The binder covers a largely helical surface on a carboxymuconolactone decarboxylase family protein from an Alphaproteobacteria bacterium. This surface includes the target's N-terminus and mixes tryptophan, leucine and methionine side chains with polar and charged ones. The starting design is a 70-residue minibinder that meets it with two helices and a C-terminal loop.

Target sequence: MNRWLLTKLLEWGKTQIGDVNMDYAYHLRDVAPSRLWRFSMIKVVEGNRKFTPADAYHTAGMAAAMVEDCGPCVQIHVNLALKDGVGADVLRALAARQLDKVPPHVALAFRYGEAVSRGEMADDMRDAIRKLWGEKGLIELAFVIATARFYPGLKRGLGFAHTCERVVVNDRVTPTAKVA

Starting binder sequence: SDEKYREAMRAIDDDIARVERLIAAVRSSGSRGSRGSRDDLEALAAELEELRGLRPVVKLMHRLNLPPFQ

Backbone model:
């Protein structure tokens, strides 16, 4: 696989996720290029948001990334949420884990993402999510949580982990709460 | 953006064409059937298979508006 070609793919990806640390992806380009393009299929497995509101969907993924203590991962979730129309004030409150300052359905999605990522019981939260968005909405949130946790695990395994200390929301630096 | 996507697709197509030309060149040389020639063709065929696997994935991710990396 041509190194120049994979660089073009990484450049394309950066236009969509923003300026975040992607050193692990450039390492894969250099050492295991077949792994790099194949692992992009994780986003295809995640799929598009269709059954849940944007604020709940991105909150679930963001919570998972915060539990995994991955700073670049949280930043990507914030950047994608902004592109999908989630309000900056909601994202800042979520970064600080100020769940009393977000809509109840967003707080539910955050607690669900946390519980799933920690391996905790989530039966009541799943029931509430089914009531709001149906079984297809629950499946959609479960998938975004699972795929959100893939990247932190891979980065830790490769030695490219970065802790979650702060996130930038519309050019404002916000300290991130400890959720682990 | 659409510009970076089009550059990526062009790069893939250019690379497929390059590998196809190299395969043709190795096959037309006078060393056909040698161990070195068979090893070269095997590596080029593997690269072509990788490029042909990659192309529909990039197209699908663009169509679905999905970032290729995270």
């Amino acid at each position: 696989m041509n190194r120049w070609l994979l660089t073009k793919l990484l450049e394309w990806g950066k236009t969509q996720i923003g300026d975040v640390n992607m050193d692990y992806a450039y390492h894969l380009r250099d050492v295991a290029p077949s792994r790099l393009w194949r692992f992009s299929m994780i986003k295809v497995v995640e799929g598009n948001r269709k059954f849940t509101p944007a604020d709940a969907y991105h909150t679930a993924g963001m919570a998972a990334a915060m539990v995994e203590d991955c700073g670049p991962c949280v930043q990507i979730h914030v950047n994608l949420a902004l592109k999908d129309g989630v309000g900056a004030d909601v994202l800042r409150a979520l970064a600080a884990r100020q769940l009393d300052k977000v809509p109840p359905h967003v707080a539910l999605a955050f607690r669900y993402g946390e519980a799933v990522s920690r391996g905790e019981m989530a039966d009541d939260m799943r029931d509430a999510i089914r009531k709001l968005w149906g079984e297809k909405g629950l499946i959609e949130l479960a998938f975004v949580i699972a795929t959100a946790r893939f990247y932190p695990g891979l980065k830790r395994g490769l030695g490219f982990a970065h802790t979650c200390e702060r996130v930038v929301v519309n050019d404002r630096v916000t300290p991130t709460a400890k959720v682990a | 953006s659409d510009e970076k996507y089009r550059e990526a697709m062009r790069a893939i197509d250019d690379d497929i064409a390059r590998v196809e030309r190299l395969i043709a060149a190795v096959r037309s040389s006078g060393s056909r059937g040698s161990r070195g020639s068979r090893d070269d063709l095997e590596a080029l065929a593997a690269e072509l298979e990788e490029l042909r696997g990659l192309r529909p994935v990039v197209k699908l991710m663009h169509r679905l508006n999905l970032p290729p990396f995270q």

None of these binders has been made or assayed, so all structures and binding effects are predictions. Each trial edits the best design so far, called the reference, and is compared with it.

The first trial, A8G, removes the methyl group of Ala8 in the binder's first helix, which only grazes target Leu5 and Leu9. The variant behaves as a poorer binder in the prediction and is set aside. It cannot be placed reliably on the target, so its contacts are unknown. Glycine may destabilize the helix as well as giving up a small nonpolar surface.

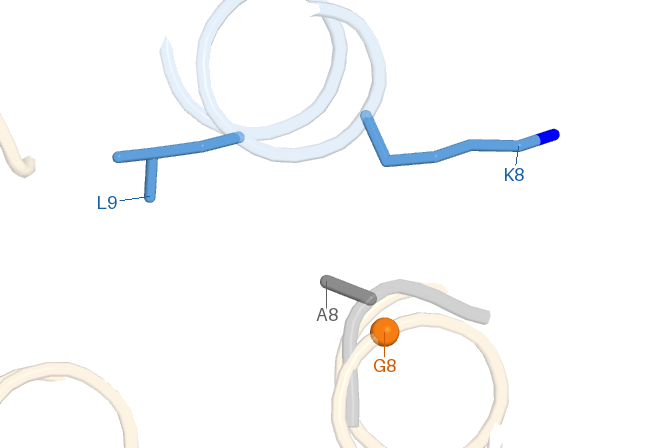
A8G is shown near target Lys8 and Leu9, with the old side chain in gray, the new residue in orange and target residues in blue. Dashes in these pictures mark polar contacts in a single prediction; only those that persist from model to model count as bonds in the text.

L64N alters the end of the second helix, where binder Leu64 makes a backbone hydrogen bond to target Asn48. Were the binder to take on this edit, predicted binding would improve, and the variant becomes the reference. Asn64 keeps the bond and also rests against Asn48. Elsewhere, binder Glu7 gains a salt bridge to target Lys8, binder Ala8 and Ala11 meet target Lys8 and Leu5 respectively, and binder Met61 leaves target Lys43. A polar amide probably suits this site better than leucine.

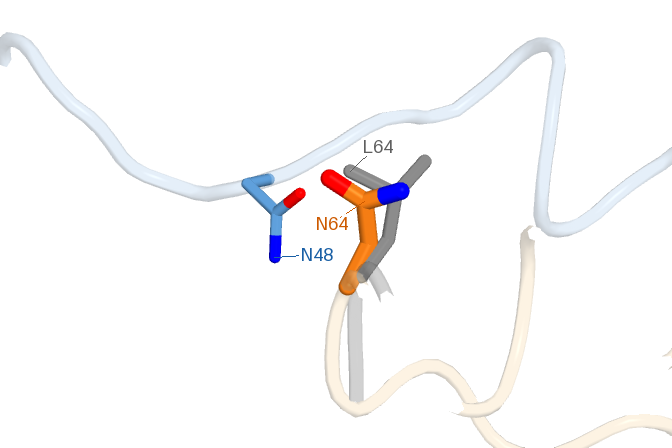
L64N is shown beside target Asn48.

V57L lengthens binder Val57, a second-helix residue that lies against target Met41. The edit improves predicted affinity and is carried forward. Leu57 spans target Trp37 and Met41, while binder Leu66 gains contact with target Val44 and binder Pro67 loses target Leu80. Leucine's longer reach across this nonpolar patch and its greater preference for helices may both contribute.

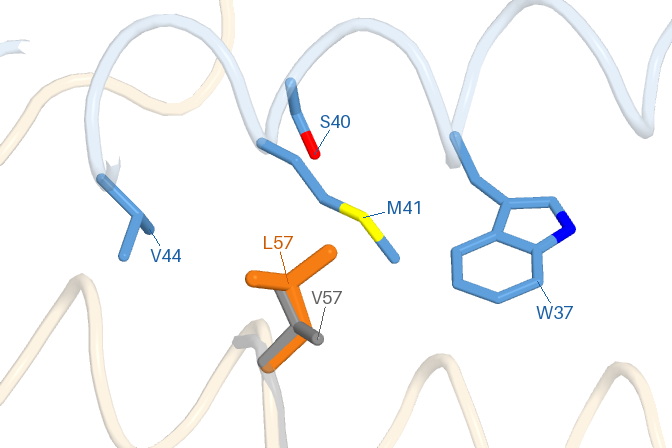
V57L is shown with target Trp37, Ser40, Met41 and Val44.

P68F places an aromatic ring in the binder's C-terminal loop, where Pro68 contacts target Trp12 and Gly13. Here the edit raises computed binding and joins the reference. Phe68 nestles among target Leu9, Trp12, Trp37 and Ser40, and both it and binder Leu66 form backbone hydrogen bonds to target Gln16. Binder Pro67 regains target Leu80, and binder Phe69 trades target Ser40 for Met22. The ring likely fills a hydrophobic hollow, while removing proline may free the backbone for hydrogen bonding.

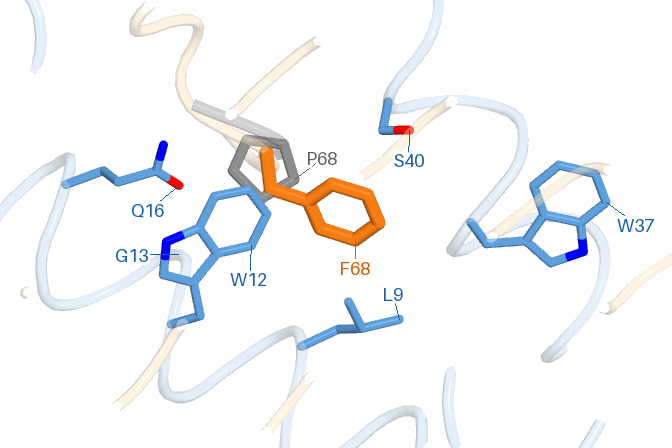
P68F is shown among target Leu9, Trp12, Gly13, Gln16, Trp37 and Ser40.

E47W replaces Glu47 of the binder's second helix, which only brushes target Met1. The predicted effect on binding is negligible, and the reference stands. Trp47 merely skims target Met1 and Asn2, and binder Asp15 stops packing against Asn2. The position appears too peripheral to bury a large ring.

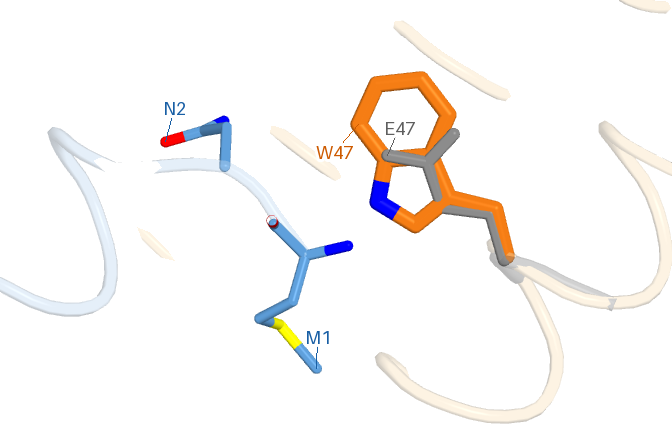
E47W is shown near target Met1 and Asn2.

V58R puts a long, charged side chain in the second helix, where binder Val58 sits against target Leu9 and Trp12. The mutant is expected to bind far less avidly than the reference and is dropped. Arg58 finds no lasting contact, and binder Lys4 loses both its salt bridge to target Glu11 and its contact with target Thr15. This nonpolar site probably accommodates neither the charge nor the bulk, and the disturbance seems to reach the binder's first helix.

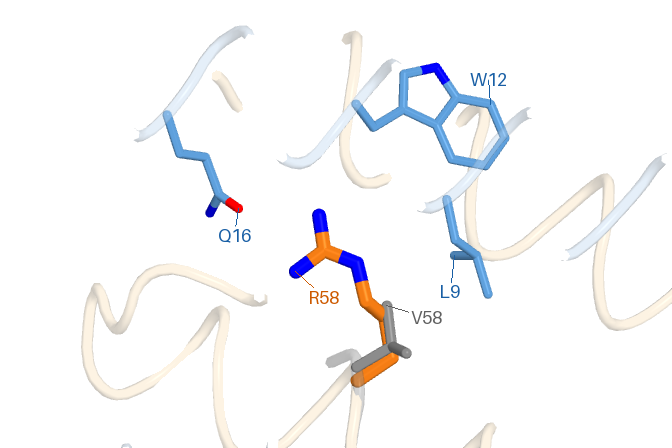
V58R is shown with target Leu9, Trp12 and Gln16.

A8D returns to binder Ala8, which in the current reference lies against target Lys8 and Leu9. The variant is modelled as a severely compromised binder, so alanine stays. No dependable bound arrangement emerges. Although a target lysine is nearby, aspartate would probably press its charge against the leucine, and like glycine it favors helices less than alanine does.

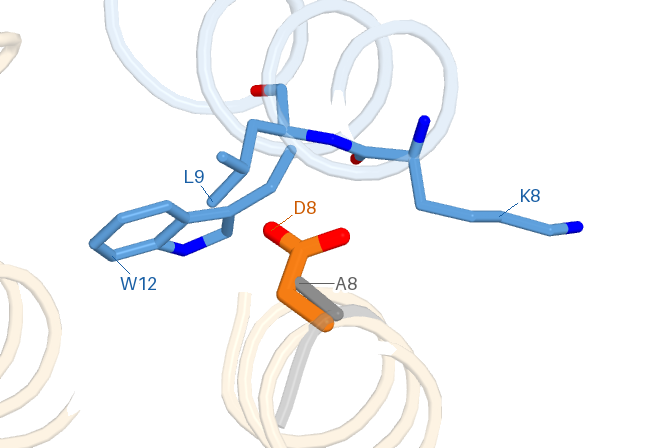
A8D is laid onto the earlier design's pose, beside target Lys8, Leu9 and Trp12.

E7S shortens Glu7 in the binder's first helix, which forms a salt bridge with target Lys8 but also lies near the like charge of target Glu11. Were the binder to adopt it, predicted binding would be about the same, and the edit is not kept. Ser7 hydrogen-bonds to target Lys8. That bond and the relief of repulsion may offset the lost salt bridge.

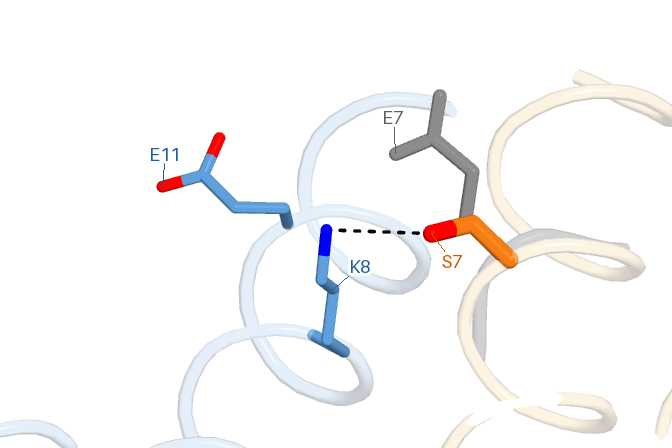
E7S is shown with target Lys8 and Glu11.

G53Q adds a side chain at binder Gly53, a second-helix position with no persistent target contact. The edit increases computed affinity, and this variant becomes the reference. Gln53 lies against target Trp37, which binder Leu57 and Phe68 also touch. The gain plausibly comes from covering more of that ring, from steadying the helix by replacing glycine, or from both.

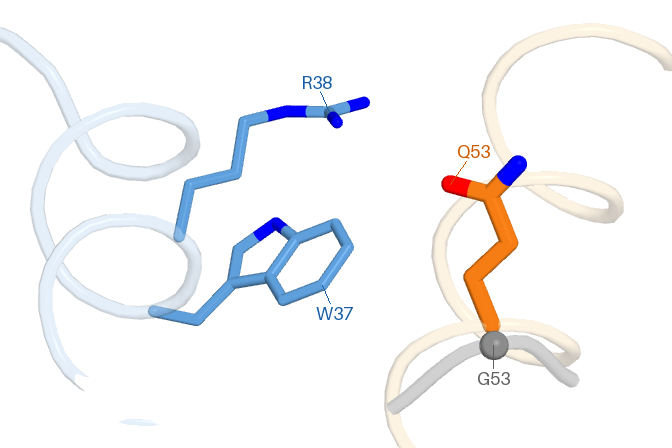
G53Q is shown beside target Trp37 and Arg38.

V58L enlarges binder Val58 while keeping a nonpolar group against target Leu9 and Trp12. Here the edit lowers predicted binding, and valine is retained. Leu58 touches the same residues, but binder Ala8 loses its contact with target Leu9. Together with the arginine result, this suggests a space sized for valine, where extra bulk may nudge the binder's first helix away.

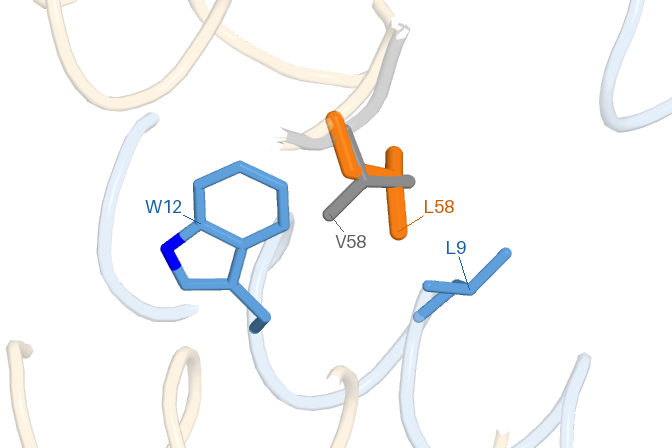
V58L is shown against target Leu9 and Trp12.

N64Q adds a methylene group to binder Asn64, which holds the backbone hydrogen bond to target Asn48. The prediction is for essentially unchanged binding, so asparagine remains. Gln64 makes only glancing contact with Asn48. Since losing the bond costs little, the earlier gain at this position may owe more to replacing leucine with a polar residue than to any particular contact.

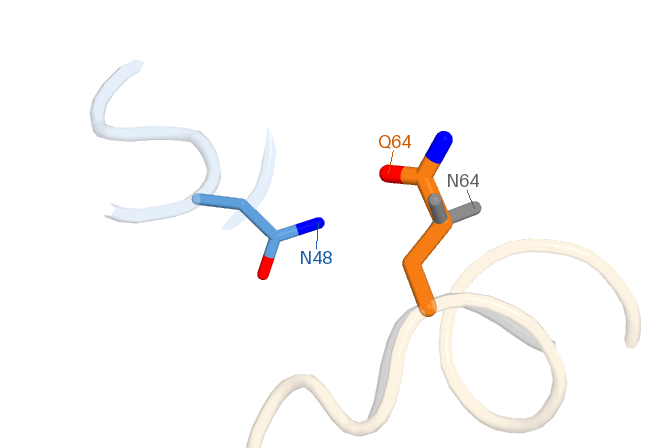
N64Q is shown beside target Asn48.

E47D shortens binder Glu47, now in faint contact with target Met1 and Asn2, while preserving its charge. The mutant is expected to bind much as the reference does and is not adopted. Asp47 grazes only Met1, consistent with a side chain that contributes little directly to the interface.

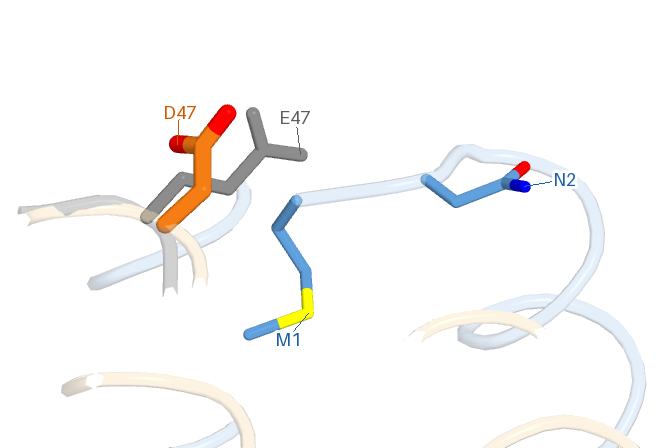
E47D is shown near target Met1 and Asn2.

D40E lengthens Asp40, which lies early in the binder's second helix and has no stable contact with the target. In the prediction the variant behaves as an equivalent of the reference, which stays in place. Glu40 likewise finds no partner, probably because it is too far from the target. Binder Phe69 loses contact with target Gly13 at no evident cost.

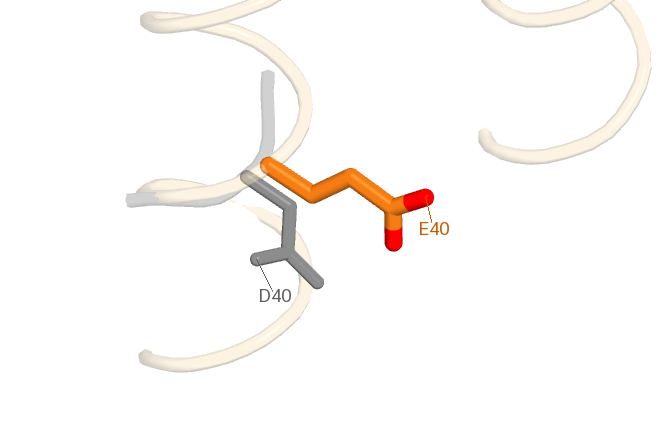
D40E is shown with no target residue close enough to be drawn.

L54W enlarges binder Leu54, which sits in the second helix against target Met1, Leu9 and Trp37. Were the binder to take on this edit, the predicted result would be a large loss of binding, so leucine is kept. Trp54 retains those neighbors and adds target Leu6, and binder Asn64 gains a hydrogen bond to target Asn48. However, binder Glu50 loses its hydrogen bond to target Ser34, and binder Leu51 and Gln53 part from target Met1 and Trp37 respectively. The bulky ring likely wedges this stretch of helix away from the target.

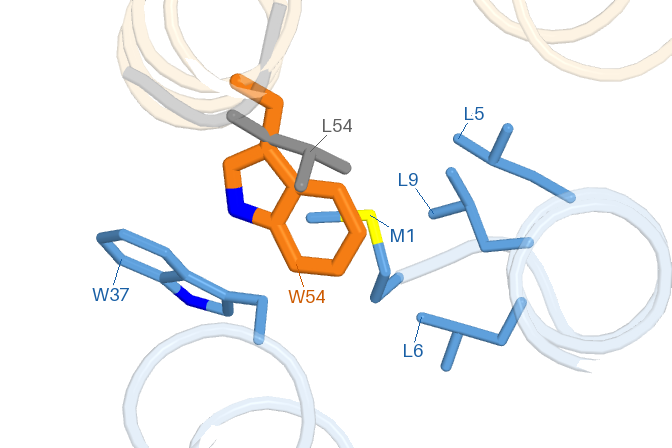
L54W is shown among target Met1, Leu5, Leu6, Leu9 and Trp37.

E47V substitutes a small, branched, nonpolar residue for binder Glu47, at the fringe of target Met1 and Asn2. The edit weakens predicted affinity and is discarded. Val47 still brushes Met1, and the contacts do not explain why valine loses ground where tryptophan and aspartate are tolerated.

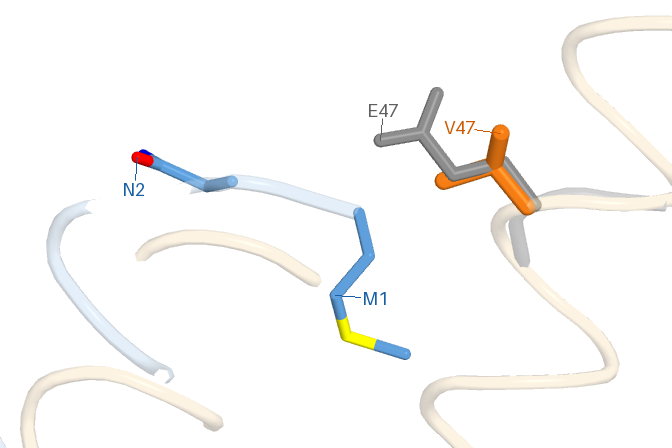
E47V is shown near target Met1 and Asn2.

The best design overall carries G53Q+V57L+L64N+P68F. It is predicted to bind far better than the starting design, and its interface is modelled with confidence.

Final binder sequence: SDEKYREAMRAIDDDIARVERLIAAVRSSGSRGSRGSRDDLEALAAELEELRQLRPLVKLMHRNNLPFFQ

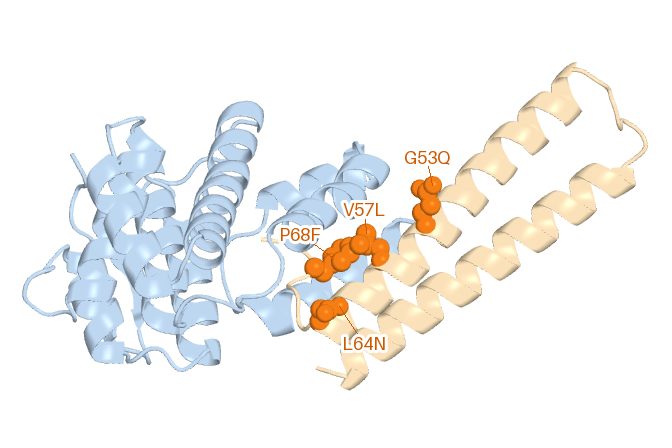
The final complex is shown with the target in pale blue, the binder in pale orange and the side chains of G53Q+V57L+L64N+P68F as orange spheres.

The predictions favor a binder that covers the target's nonpolar patch of Leu9, Trp12, Trp37 and Met41 with closely fitted side chains. On the binder, that means leucine at 54 and 57, valine at 58, alanine at 8 and phenylalanine at loop position 68. At the margins, glutamine at 53 extends the cover of target Trp37, and either amide side chain suits position 64. Polar contacts surround this core in the model, though no trial tests the following directly: binder Lys4 with target Glu11, binder Asp15 with target Asn2, binder Glu50 with target Ser34 and Arg38, and binder Gln70 with target Lys43 and His77.

The predictions disfavor glycine or aspartate at binder position 8, added bulk or charge at 58, tryptophan at 54 and valine at 47. The other substitutions tried at 7, 40 and 47 make little difference. Larger side chains are favored where the interface appears to leave room, as at 53, 57 and 68, and are best avoided where the fit is already close.